Student: The target is the ATP-PPase domain of glutamine-hydrolyzing GMP synthase from Dehalococcoides mccartyi.

Target sequence: WTMGNYIQESIQNIREQVGDGQVICALSGGVDSAVVASLIHKAIGDQLTCIYVNNGLLRREEADRTLHVFKNHMGMKIIYVDAIDRFLESLGGITDPEQKRKVIGSEFIKVFEDEACKLGQIDFLAQGTLYPDVIESVSSVSKASAKIKSHHNVGGLPAHMKLKLIEPLRYLFKDEVRLLGKELGLPDEMIWR

Starting minibinder: DEEREDLFAAYMAIFQAFLDTFDEAYEMLENGELEDEDEFEEANEELVFLFARTIILLSRLNQ

Predicted structure:
């Protein structure tokens, strides 16, 4: 087993799973999503569309670097949403926290409508699930992570309506993901933060 | 129909989950509770995951 062999096997498996379908991958700026997107792009090319949202949690340097690497160097289709500029425009003069919350919600509705109208049929959602996530019954989940993920499973659909998941990193540990990113040609700044 | 009602209910629930998670993440950030790089990354990963689910479901509703 080598990273090169893993890449070739993963490309074949992804092609078989996806067929002619369309895949969305959400880019967080982290190494896991970057490796997933790079691997899937090698397998299916333009059948992949990435979504990259500047929601104020992204580091600005990372956003610019990620867009440059994936859009300009690798030729990926990326939907980039700069939600911060929309918030600044809409929040001018508002000081009430509850009113700010309502305005932010209203702006996200507009963002969702704008981006949804651009999408065609989406068959798969890619996710950066790692092996510790799979066997997490023995994991020590931080209190911050547990709070953030408390809504992760909300919005269930009947089985025949569920989005199909692609989880290429499912059998890997984090150190293996970083080695895979290196083999895929991702810059060190994206791999080792 | 019943299928569209299920789709709309899922969309509303995921949209609300996104907003709730967004508020919780920003509150934690302001309180210094996302100091660890891995926790910061996990928060952003969850937000963009919910974002992607929301727009996909909304796109289905528009069709």
């Amino acid at each position: 087993w080598t990273m090169g062999n893993y890449i070739q096997e993963s490309i074949q498996n992804i092609r078989e799973q996806v067929g002619d379908g369309q895949v969305i991958c959400a880019l967080s700026g982290g190494v896991d999503s970057a490796v997933v997107a790079s691997l899937i792009h090698k397998a299916i090319g333009d059948q992949l569309t990435c979504i990259y949202v500047n929601n104020g949690l992204l580091r600005r340097e990372e956003a610019d670097r990620t867009l440059h690497v994936f859009k300009n160097h690798m030729g990926m289709k990326i939907i980039y949403v700069d939600a911060i500029d929309r918030f600044l425009e809409s929040l001018g003069g508002i000081t009430d926290p509850e009113q700010k919350r309502k305005v932010i919600g209203s702006e996200f509705i507009k963002v969702f409508e704008d981006e949804a109208c651009k999408l065609g049929q989406i068959d798969f959602l890619a996710q950066g699930t790692l092996y510790p996530d799979v066997i997490e019954s023995v994991s020590s989940v931080s209190k911050a992570s547990a709070k953030i993920k408390s809504h992760h499973n909300v919005g269930g659909l009947p089985a025949h309506m569920k989005l199909k998941l692609i989880e290429p990193l499912r059998y890997l540990f984090k150190d293996e993901v970083r080695l895979l990113g290196k083999e895929l040609g991702l810059p060190d700044e994206m791999i080792w933060r | 129909d019943e299928e569209r009602e299920d789709l709309f209910a899922a969309y509303m629930a995921i949209f609300q989950a996104f907003l709730d998670t967004f508020d919780e993440a920003y509150e934690m950030l302001e309180n210094g509770e996302l100091e660890d790089e891995d926790e910061f990354e996990e928060a952003n990963e969850e937000l963009v995951f919910l974002f992607a689910r929301t727009i996909i479901l909304l796109s289905r509703l528009n069709q």

All structures and effects on binding here are computed predictions, not measurements.

What do D6E and R60K do to the binder?

Tutor: This mutant ranks worse, so the start remains the baseline. The longer E6 trades packing against target P158 and M161 for hydrogen bonds to H160. At binder position 60, the hydrogen bond moves from the backbone of target M161 to that of I122. Either change could be responsible.

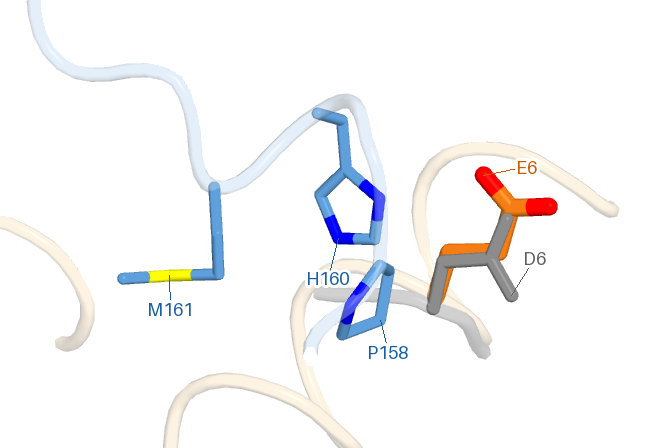
D6E beside target P158, H160 and M161, with the old side chain gray, the new one orange and target residues blue. In every panel, a dashed line is a polar contact in that particular model; some don't hold up in repeat predictions, and the text doesn't count them.

Student: What about F15I with L34W?

Tutor: The pair is expected to hurt and is dropped. Binder F15 touches target I109 and F112, while I15 reaches only F112. In the binder's loop, L34 grazes target A144, and the bulky W34 finds no steady partner.

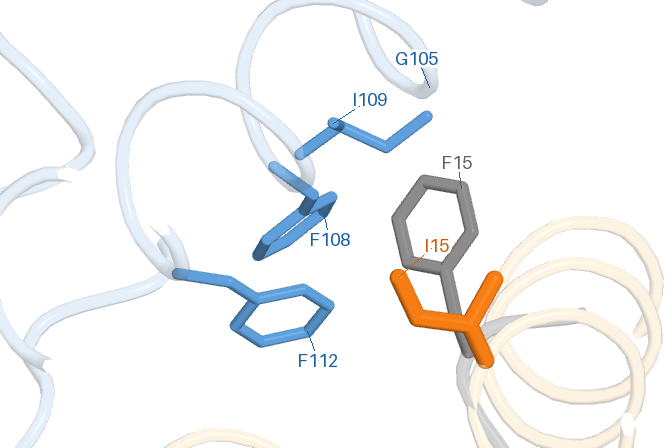
F15I with target G105, F108, I109 and F112.

Student: And F22L with F49D?

Tutor: They are predicted to be harmless, but bring no gain, so the baseline stays. L22 keeps target I104 and F108 and adds F87, suggesting that this nonpolar patch needs no ring. D49 replaces packing against target L125, Q127 and H152 with a hydrogen bond to Q127.

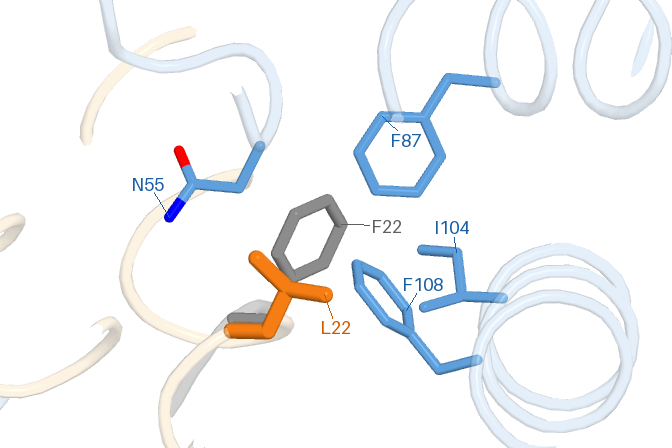
F22L among target F87, I104 and F108.

Student: How does D6E fare with F40I?

Tutor: This mutant ranks slightly higher and becomes the baseline. E6 keeps target P158 but loses M161, and I40 rests against target L57 as the phenylalanine did. Isoleucine may fit there more easily, though neither change is tested alone.

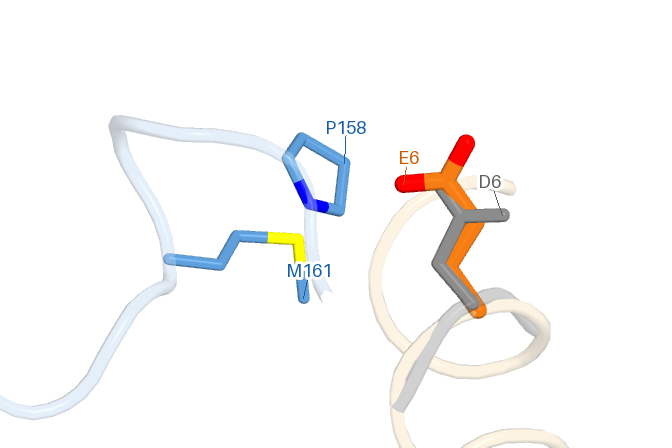
D6E near target P158 and M161.

Student: What happens with E41Q and F49E?

Tutor: The rank is about the same, and neither is kept. Neutral Q41 gives up a salt bridge to target R193 and hydrogen bonds to S28 instead of G30. E49 hydrogen bonds to target Q127. The new bonds may offset the losses.

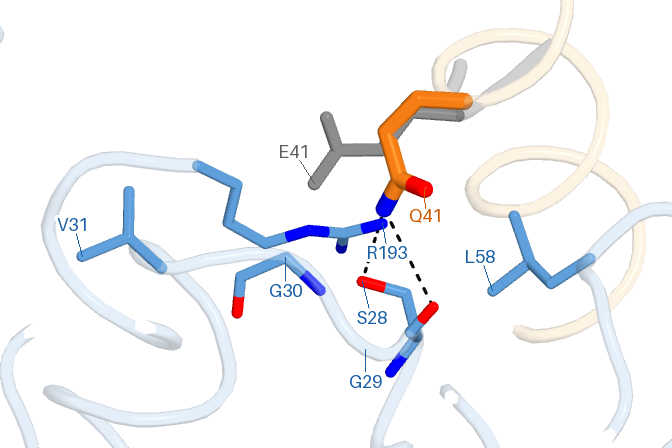
E41Q with target S28, G30 and R193.

Student: And F51V with Q63H?

Tutor: This is expected to be a weaker binder, so the baseline holds. F51, on the binder's second helix, spans a hydrophobic patch of target I51, V53, V81, V111 and F112, where the smaller valine reaches only V53 and F112. At the binder's tip, H63 touches target Q121, and a hydrogen bond to the G120 backbone goes. Either loss could matter.

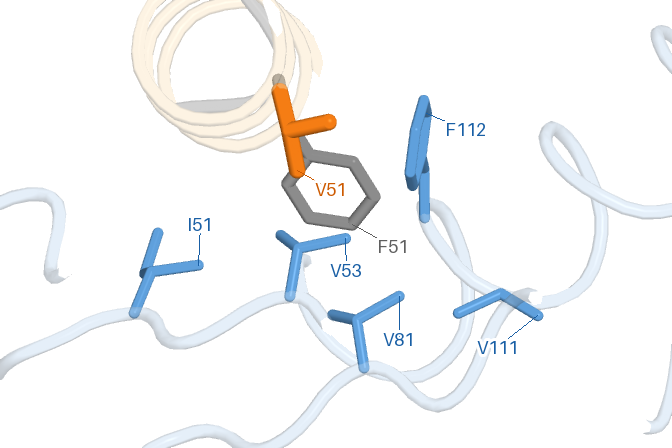
F51V among target I51, V53, V81, V111 and F112.

Student: What does R60K do alone?

Tutor: It is predicted to be slightly harmful and is set aside. Arginine hydrogen bonds to the backbone of target M161 and lies against L163, whereas lysine bonds to the I122 backbone and lies against M161. Arginine's broader charged group may suit this loop a little better.

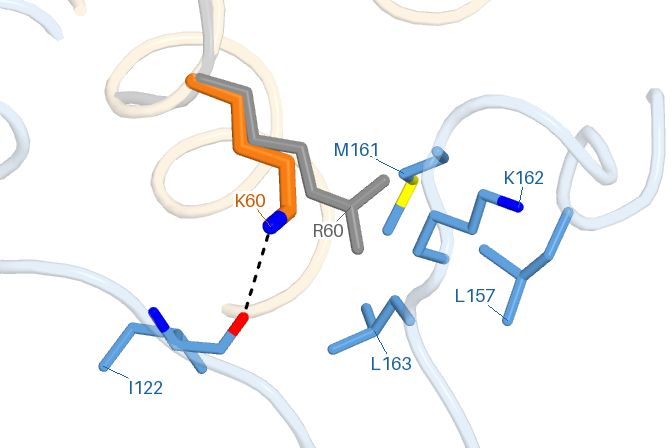
R60K beside target I122, M161 and L163.

Student: And I14S together with R60K?

Tutor: That mutant ranks slightly better, and both changes enter the baseline. K60 makes the same swap as before, while S14, on the first helix, only brushes target G155, where isoleucine sat snugly. Since R60K alone ranks slightly lower, I14S appears to supply the gain. A small polar side chain may sit more comfortably beside that loop's backbone.

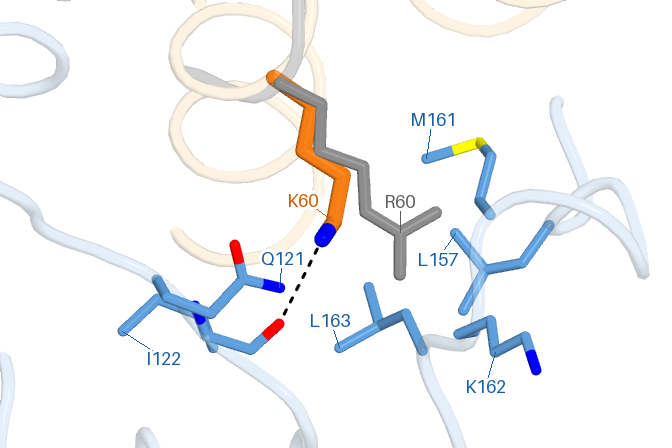
R60K with target I122, M161, K162 and L163.

Student: How about R53Y with S59V?

Tutor: They are expected to hurt, and neither is carried forward. Tyrosine packs against target V154, L157 and L163 but lacks arginine's hydrogen bonds to the H152 and V154 backbones. V59 keeps target A116 and L119 and adds I122. The ring or the branched valine may fit poorly, but their effects cannot be separated.

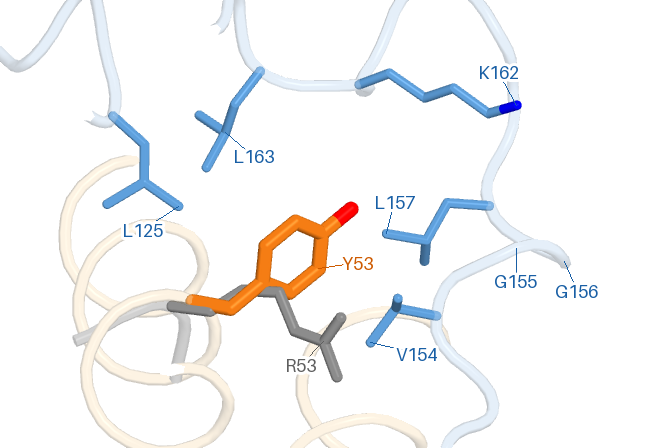
R53Y near target L125, V154, L157 and L163.

Student: What of F18L with T54A?

Tutor: The rank hardly moves, and the baseline stays. L18 still meets target F108 and F112, and A54 still meets F112, so smaller side chains seem sufficient against these rings.

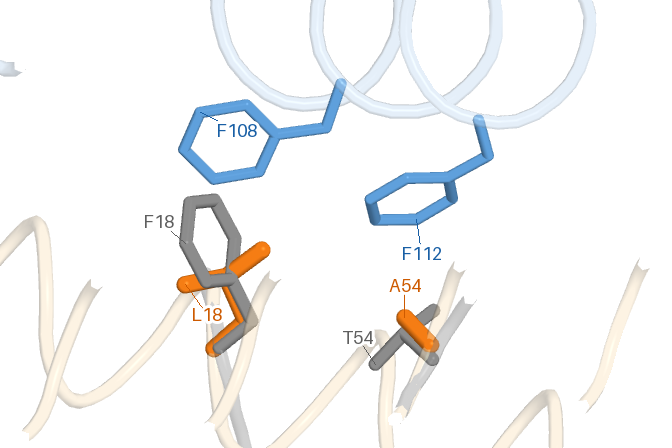
F18L and T54A with target F108 and F112.

Student: And F49E with F51A?

Tutor: The pair is predicted to be harmless, though it is not adopted. E49 loses the packing against target L125, Q127 and L165 and only skims H152. A51 retains just target V53 and F112. The contacts do not explain why so much loss is tolerated, and this cautions against blaming F51V alone earlier.

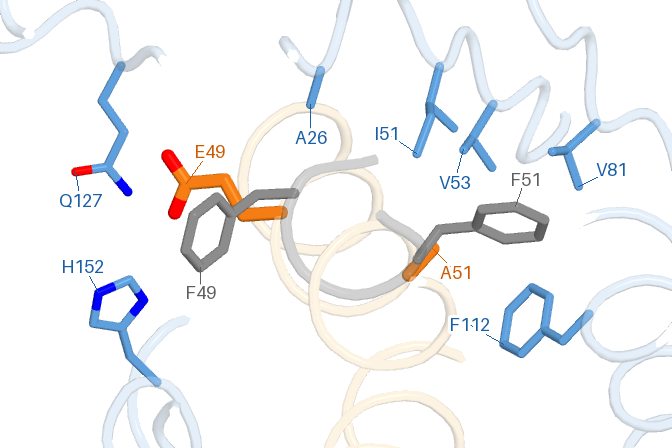
F51A and F49E with target V53, V81, F112, Q127 and H152.

Student: What do E46D and R53E do?

Tutor: This mutant ranks about level with the baseline, which stands. The shorter D46 loses its hydrogen bond to target H152, and E53 keeps only target L157. New salt bridges, from binder E3 to target K162 and binder E24 to target K147, may compensate. The backbone bonds made by R53 therefore look dispensable here.

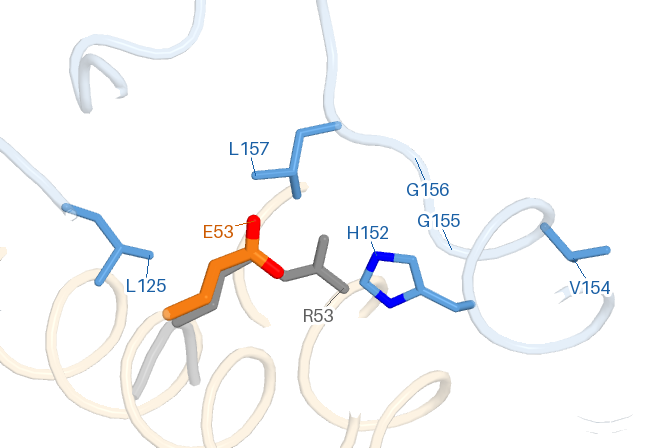
R53E beside target L125, H152, V154 and L157.

Student: What about A43F?

Tutor: It is expected to help slightly and joins the baseline. Both side chains contact target I148, but the ring probably covers more of that nonpolar surface.

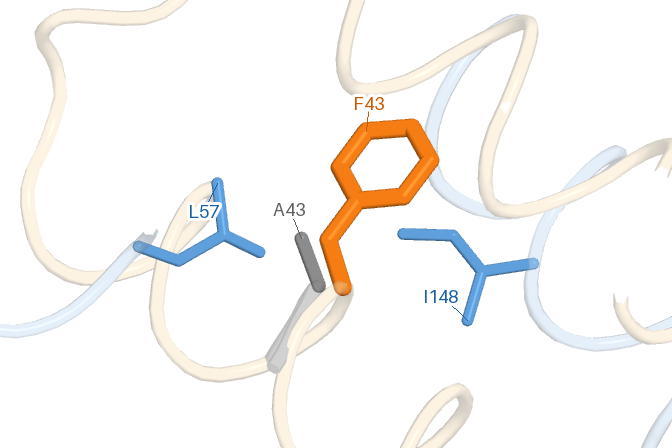
A43F with target L57 and I148.

Student: And F15A?

Tutor: This is expected to be a stronger binder, and the change is kept. A15 lets go of target I109 and still touches F112. No new contact explains the gain. Perhaps a small side chain lets the first helix settle more easily, which the branched isoleucine tried earlier would not allow.

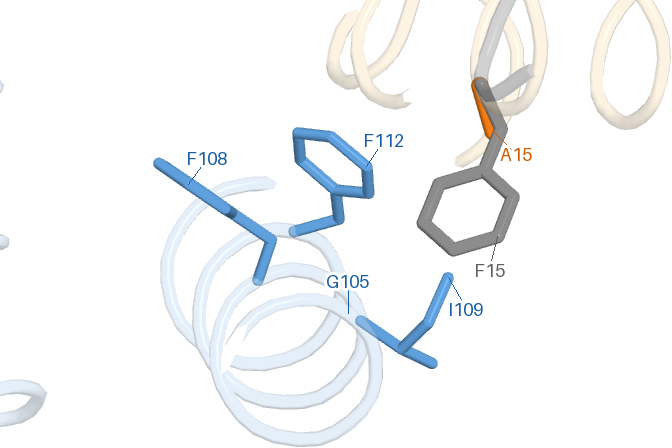
F15A beside target G105, F108, I109 and F112.

Student: Which design ranks highest overall?

Tutor: The one carrying D6E, I14S, F15A, F40I, A43F and R60K, which ranks far better than the start and has a confidently predicted interface.

Its sequence: DEEREELFAAYMASAQAFLDTFDEAYEMLENGELEDEDEIEEFNEELVFLFARTIILLSKLNQ

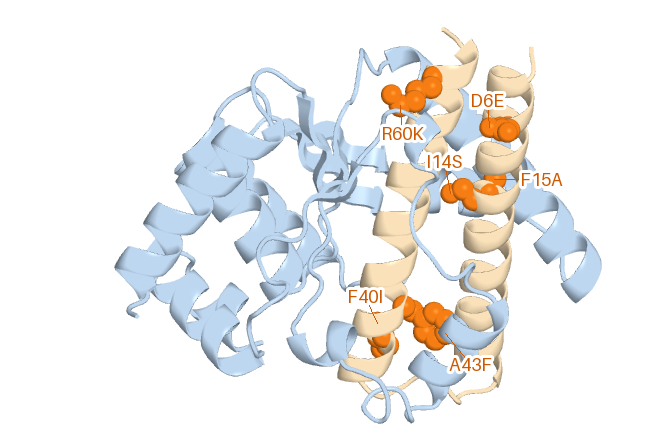
The final complex, with the target pale blue, the binder pale orange and side chains that differ from the start as orange spheres.

Student: So what does this target want from a binder?

Tutor: The predictions favor a hydrophobic face with well-matched side chain sizes. Binder F18, L19 and F22 cover the target helix around F108, while binder F51, I55 and L58 surround target F112. At the polar edge, binder E24, E30 and E37 pair with target K147, K100 and R59, though those positions are never varied.

The clearest preference is for alanine at binder position 15. Smaller gains come with phenylalanine at 43 against target I148, serine at 14 alongside lysine at 60, and the pairing of binder E6 and I40. Leucine seems adequate at 18 and 22, and 49 tolerates acids.

The predictions disfavor R60K without I14S, and the pairs F15I with L34W, F51V with Q63H, and R53Y with S59V. They favor adding bulk selectively, beside target I148, and trimming it where the binder faces target I109.